Mutations in a minibinder against the Veg protein of Streptococcus

This site on the streptococcal Veg protein poses a problem of mixed chemistry. Its strands and adjoining loop expose hydrophobic side chains among acids, hydroxyls and backbone groups, so a binder must cover nonpolar surface while compensating the polar groups it removes from water. All structures and changes in binding described here are computed, not measured.

Target sequence: MSDAFSDVAKMKEIKEGIRTHEGHIVELTLENGRKREKNKQGRIIEVYQSLFIVEFEDPNNTYVESYTYSDILTEKILIHYLD

Starting binder, 94 residues: YSEEEKKRLLELFREGAKLKKKLSEGPSEETSKKFSKVAIEFANIIGENGPVKKSKILEALKEDEVKVIALMARALINIDPAQRKNVREILKGQ

A model of the two together, with the target as the first chain:
Amino acid sequence: MSDAFSDVAKMKEIKEGIRTHEGHIVELTLENGRKREKNKQGRIIEVYQSLFIVEFEDPNNTYVESYTYSDILTEKILIHYLD
Amino acid sequence: YSEEEKKRLLELFREGAKLKKKLSEGPSEETSKKFSKVAIEFANIIGENGPVKKSKILEALKEDEVKVIALMARALINIDPAQRKNVREILKGQ
Repeated sequence: MSDAFSDVAKMKEIKEGIRTHEGHIVELTLENGRKREKNKQGRIIEVYQSLFIVEFEDPNNTYVESYTYSDILTEKILIHYLD
Repeated sequence: YSEEEKKRLLELFREGAKLKKKLSEGPSEETSKKFSKVAIEFANIIGENGPVKKSKILEALKEDEVKVIALMARALINIDPAQRKNVREILKGQ
């Protein structure tokens, strides 16, 4: 099998993984920093064809972040499903 | 942000989503220029102290219209969580 088909399959898998985990807590690791601040947990609250939105909470406030599926494919973020 | 600014931001997001959809249907220099103007006006209203920095939106504009739309949605929801319903309607209806 060629690696080109693997990339298409990876994108489908990424989209399906996000879609099936809407409403679930996930762990995200950001690749922009060497520091370990990159691990944070949030709930996938909106899922769209090209992007998804994650809600993060700490004891004092709630905020959202937006990501594209390409961010996962290119490893700009790493996602770990906790459920 | 004032009610006027919030209203304008939502209008810009709606137009941006429509233009992004047109670009996904085929390249158009005219549509790309309109999208850039929408993104720049949105970024100017947001400023450097908003939930998404102006500079981040402008950087995304050089790369990917989808990322720009993602940042605009993030900004709208963080400014006013009630906007989540409008963002959903716009992105699912487009």

The binder meets the site mainly through helices 4 and 5. Each variant is made from, and compared with, the best design so far, called the reference. Residues belong to the binder unless assigned to the target.

The first mutation, K56E, reverses a charge in helix 3, where the lysine has no steady target contact. With K56E in place, predicted binding is stronger than for the starting design, and the variant becomes the reference. E56 also lacks steady contact, but R74 gains hydrogen bonds to target S66, including its backbone, so the benefit may be indirect.

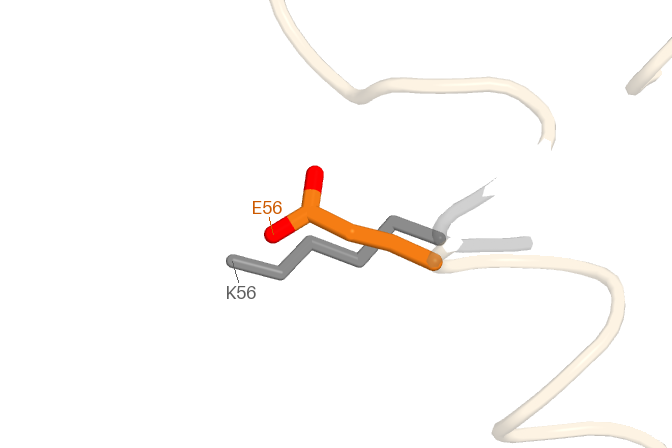
K56E, with no target residue near enough to draw; close-ups show old side chains in gray, new ones in orange and target residues in blue. The close-ups each come from a single predicted structure, whose polar contacts are dashed; a bond that most other predictions lack is treated as absent in the text.

E63Q/V87Y changes a helix 3 glutamate that forms a salt bridge with target K76 and a helix 5 valine that grazes target Y48. The binder is expected to bind far less tightly, and the reference stands. No reliable pose emerges. Either the neutralized charge or the bulky tyrosine could be responsible.

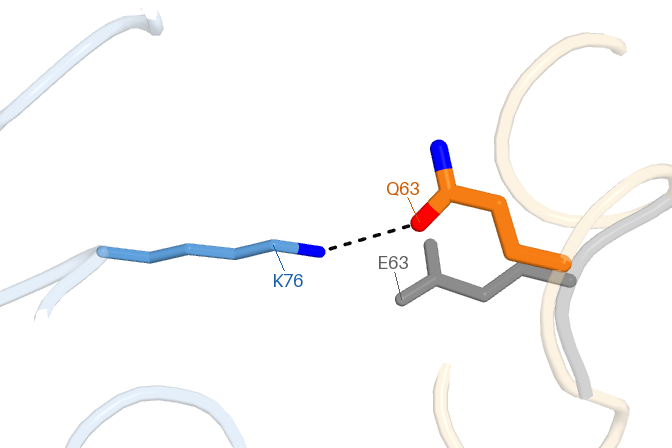
E63Q beside target K76.

In R74H/L91Y, the helix 4 arginine being replaced pairs with target E65 and hydrogen-bonds to target S66, while the helix 5 leucine rests against target Y48 and L51. The pair yields a binder predicted to grip far less firmly, and is dropped. Its placement is uncertain. Histidine may fall short of the strand, or tyrosine may crowd the hydrophobic patch.

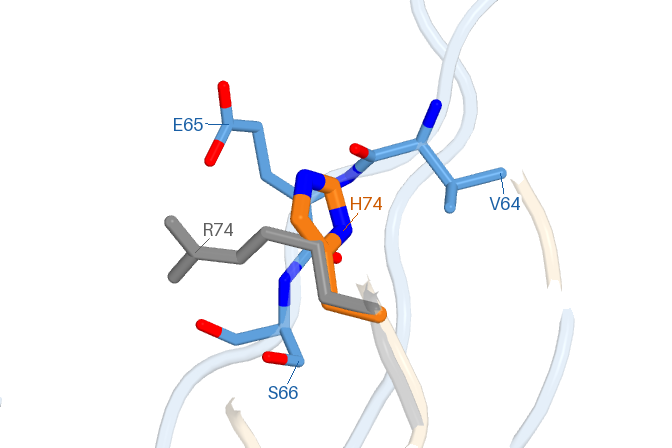
R74H laid onto the reference pose, with target V64, E65 and S66.

V66T/R88V alters V66 in helix 4, which lies against target S50 and T68, and R88 in helix 5, which forms a salt bridge with target E46 and leans on target Y48. In the prediction, this set falls far short of the reference and is discarded. The model settles on no dependable complex. Threonine adds polarity to a packing position and valine cannot bond to the acid, but their effects are not separated.

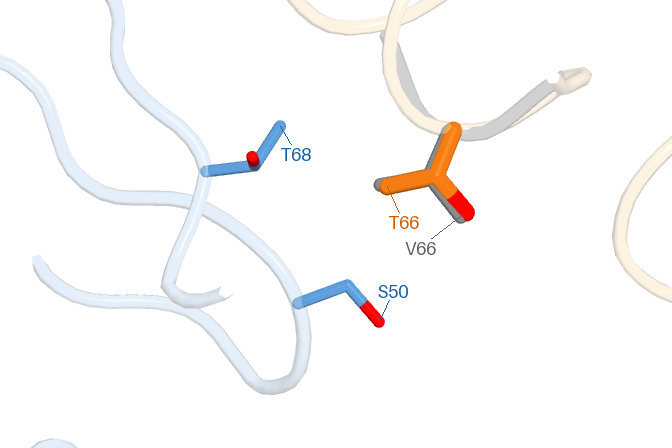
V66T with target S50 and T68.

R88K changes only that arginine, the partner of target E46 and Y48. With lysine in place, computed binding is much weaker, so arginine stays. K88 still touches target Y48 but loses the salt bridge. Positive charge alone appears insufficient, perhaps because lysine lacks the hydrogen-bonding geometry of arginine.

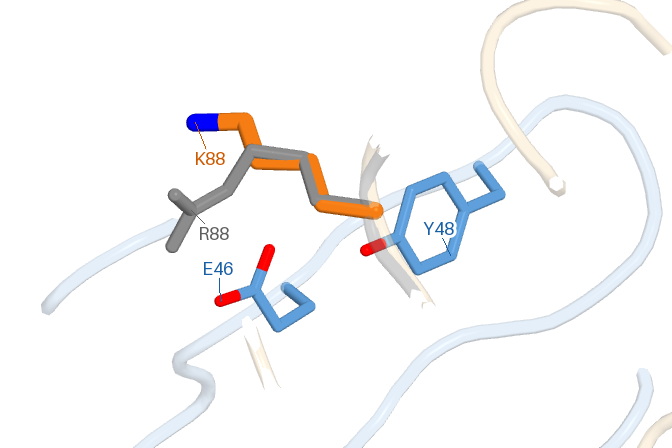
R88K with target E46 and Y48.

K20Q/R74Q replaces a helix 1 lysine that brushes target S50 and the arginine that engages target E65 and S66. The binder is expected to bind more tightly, and both mutations are carried forward. Q20 has no steady contact. Q74 keeps the packing against target E65 and the bond to the backbone of target S66, giving up the salt bridge and the other hydrogen bond, while K67 gains packing against target T68. That salt bridge thus seems dispensable, although neither mutation can be credited alone.

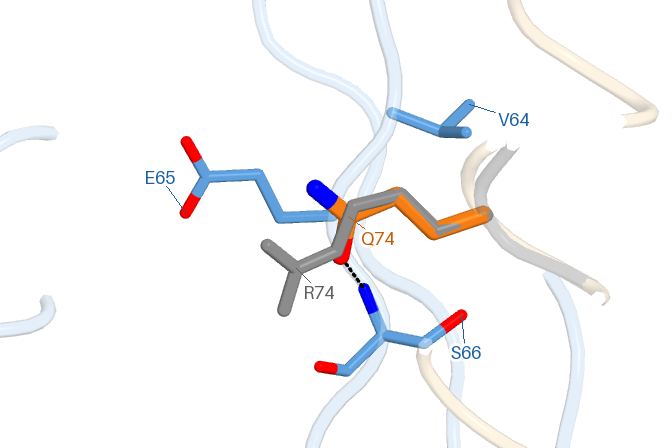
R74Q with target V64, E65 and S66.

E5K reverses a helix 1 charge that has no lasting contact with the target. It yields a binder predicted to grip about as firmly as the reference, and is not adopted. K5 likewise finds no partner, consistent with its distance from the interface.

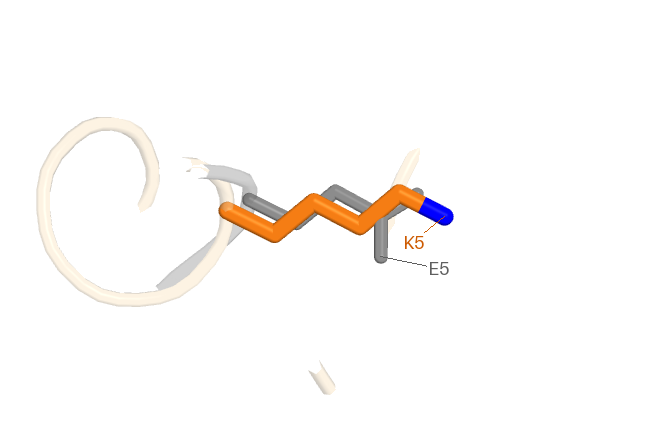
E5K, with no target residue close enough to draw.

Q74S/N78L changes two helix 4 amides that hydrogen-bond to the target backbone, at S66 and V64 respectively. The set is computed to underperform the reference by a wide margin and is not kept. No trustworthy pose results. Serine may be too short to reach the strand, and the leucine side chain cannot form hydrogen bonds.

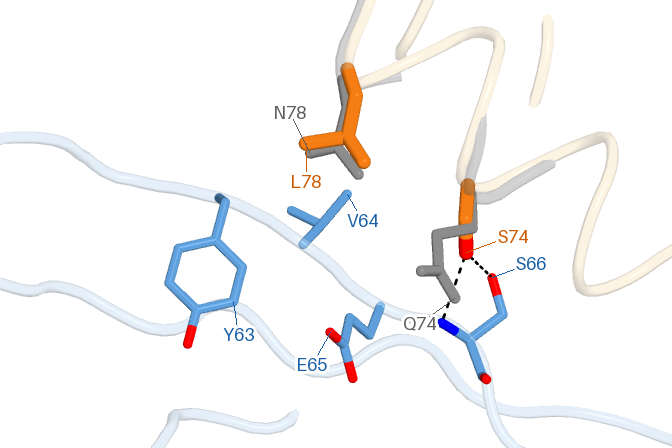
Q74S/N78L with target Y63, V64, E65 and S66.

A73P/N78Q, also in helix 4, replaces an alanine in glancing contact with target S66 and the asparagine bonded to target V64. With both in place, predicted binding is far weaker, and the reference is unchanged. The binder cannot be placed reliably. Proline may distort the helix, or the longer glutamine may misalign the amide.

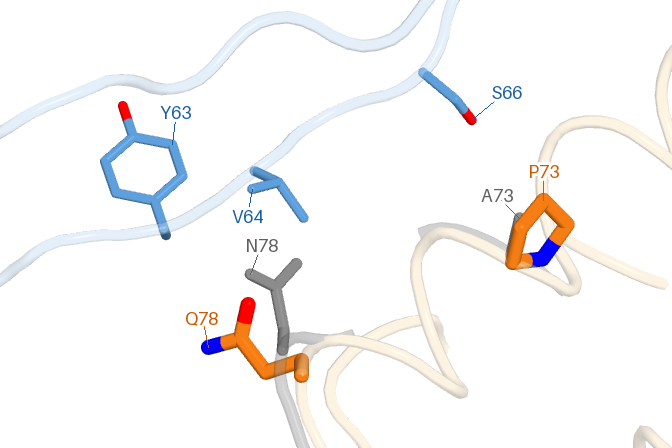
A73P/N78Q with target Y63, V64 and S66.

A70I/R84Q involves both contact helices. A70 sits against target L51 and hydrogen-bonds through its backbone to target S66; R84 forms a salt bridge with target E46 and bonds to the backbone of target I45, touching both residues. The binder is expected to bind much less tightly, and the pair is set aside. Its pose is unresolved, and either added bulk or lost charge could explain the result.

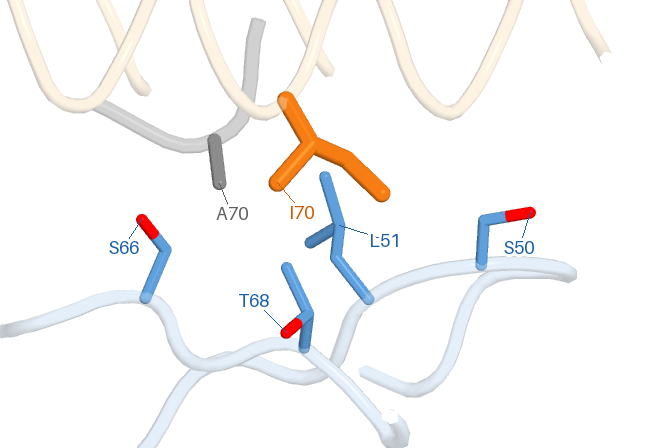
A70I with target S50, L51, S66 and T68.

Y1P/K22E changes the N-terminal residue and a helix 1 lysine, neither in steady contact with the target. It yields a binder predicted to grip more firmly, which becomes the reference. The new residues make no steady contacts either, so the interface offers no explanation for the gain.

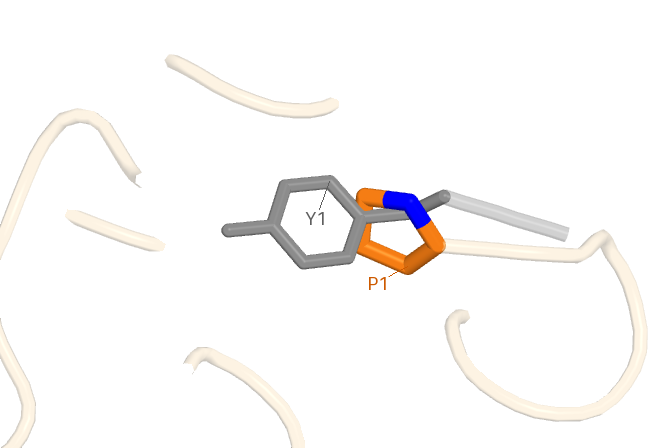
Y1P, with no target residue within drawing range.

A70I alone enlarges the helix 4 alanine, which in this reference nestles against target L51 and S66. The variant is computed to lag far behind the reference and is dropped. It has no well-defined pose. The helix probably approaches the target too closely here to accommodate a branched side chain, which could also account for A70I/R84Q.

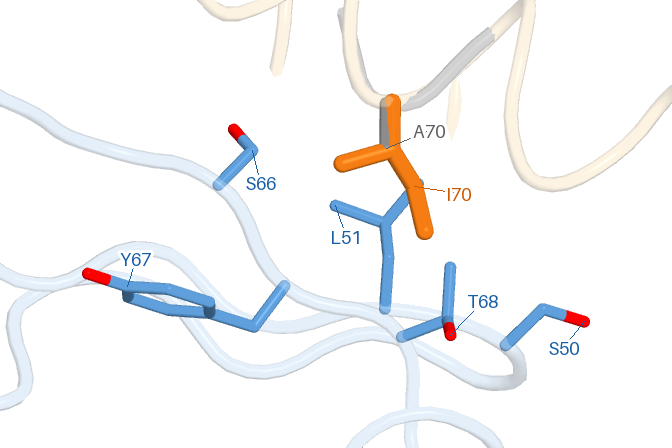
A70I laid onto the reference pose, with target S50, L51, S66, Y67 and T68.

E5K/N86D combines positions in helices 1 and 5 that lack steady target partners. With both in place, modelled binding is about the same, and the reference stands. Neither new residue engages the target.

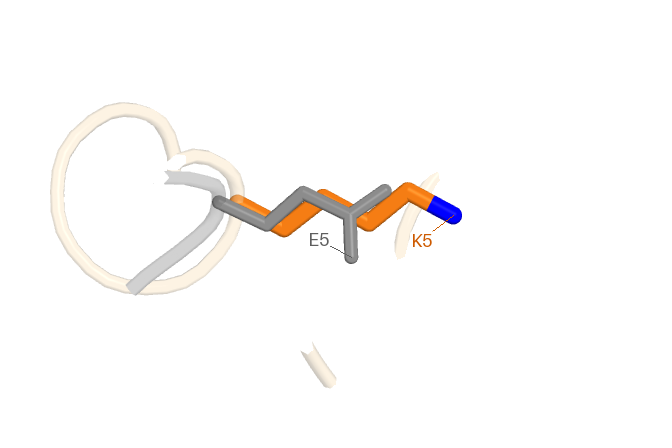
E5K in the paired variant, with no target residue close enough to draw.

N86D by itself converts that noncontacting asparagine to an acid. The binder is expected to bind about as tightly, and the mutation is not retained. D86 has no steady partner. Elsewhere, K92 gains packing against target Y48 and R84 loses it against target I45, apparently with little net effect.

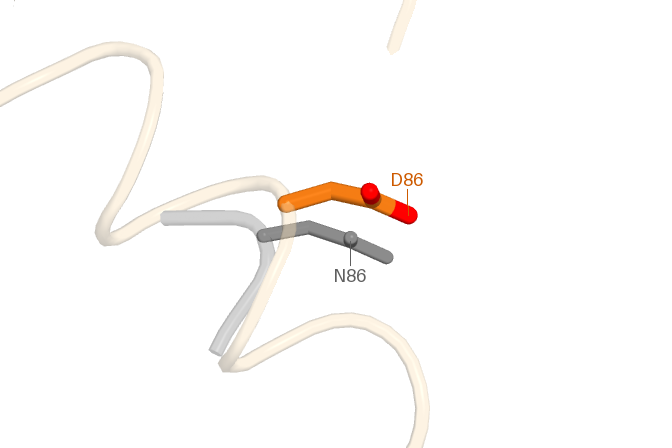
N86D, with no target residue near enough to show.

K67H/L91W replaces the helix 4 lysine that touches target T68 and forms a salt bridge with target D71, together with the leucine on target Y48 and L51. It yields a binder predicted to grip far less firmly, and is discarded. H67 hydrogen-bonds to both of the lysine's partners, and W91 keeps those of the leucine. Q74 and N78 add contacts with target S66 and V64, while R88 leaves target Y48. The lost salt bridge or the bulk of tryptophan may outweigh the new contacts.

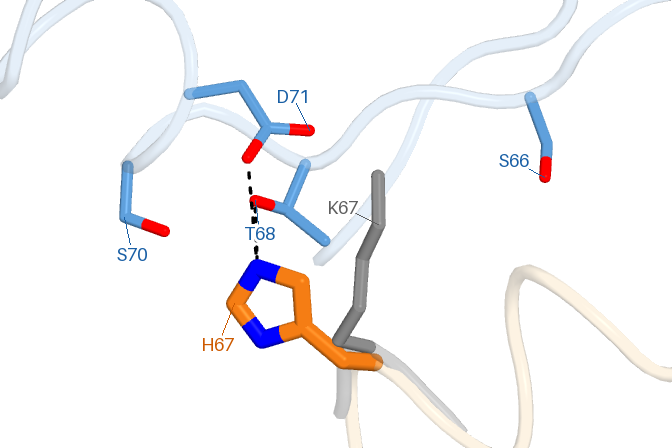
K67H with target S66, T68, S70 and D71.

E65K reverses the charge of the binder's own E65, a helix 4 residue without steady target contact. The variant roughly matches the reference in predicted binding and is not adopted. K65 remains unengaged, and a new contact between K92 and target Y48 brings no evident benefit.

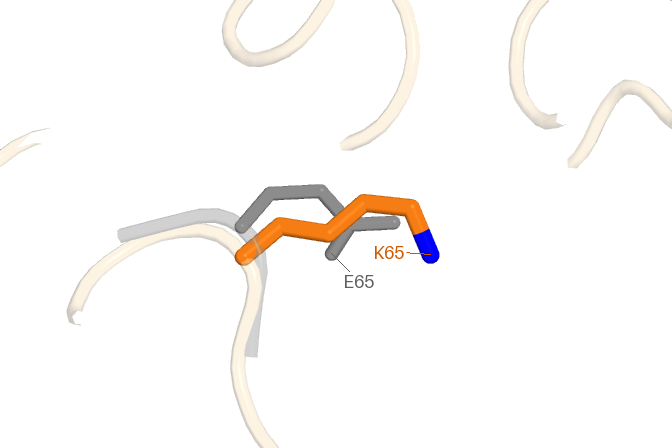
Binder mutation E65K, with no target residue close enough to draw.

R88N shortens and neutralizes the arginine that meets target E46 and Y48. With asparagine in place, predicted binding is about the same, and the reference keeps arginine. N88 hydrogen-bonds to both target residues and still lies against the tyrosine. Taken with R88K, this suggests that a polar link to target E46 matters more than charge.

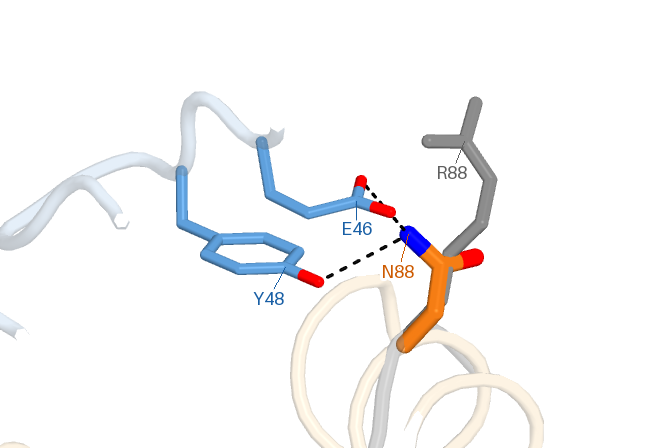
R88N with target E46 and Y48.

The best design overall carries Y1P/K20Q/K22E/K56E/R74Q. It is predicted to bind far better than the starting design, with a confidently modelled interface.

Final sequence: PSEEEKKRLLELFREGAKLQKELSEGPSEETSKKFSKVAIEFANIIGENGPVKKSEILEALKEDEVKVIALMAQALINIDPAQRKNVREILKGQ

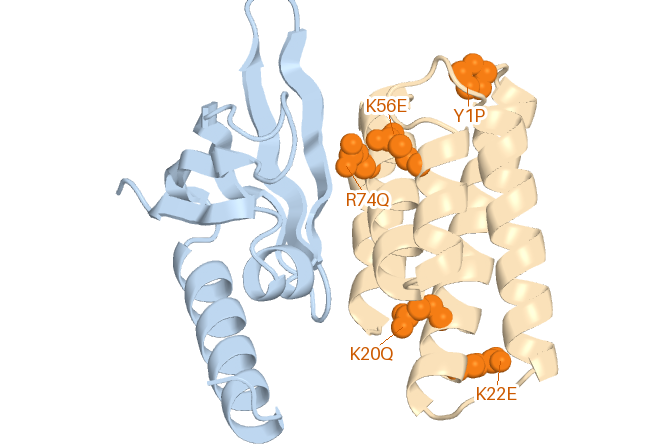
The final complex, with the target in pale blue, the binder in pale orange and side chains that differ from the start as orange spheres.

The predictions favor a helix 4 that lies close to the target strands, with a small residue at position 70 against target L51 and S66, and amides at 74 and 78 bonded to the backbone of target S66 and V64. V66 supplies packing against target S50 and T68, I77 covers target V64, and K67 pairs with target D71. On helix 5, the favored arrangement has R84 paired with target E46, arginine or asparagine at 88 reaching the same acid, and leucine at 91 over target Y48 and L51.

Single mutations argue against isoleucine at 70 and lysine at 88. Evidence from paired mutations alone also counsels against large aromatics at 87 or 91, proline within helix 4, histidine or serine at 74, replacing N78, and removing the charges at 63, 67 or 84. Changes away from the interface can improve predicted binding, but they follow no simple charge rule.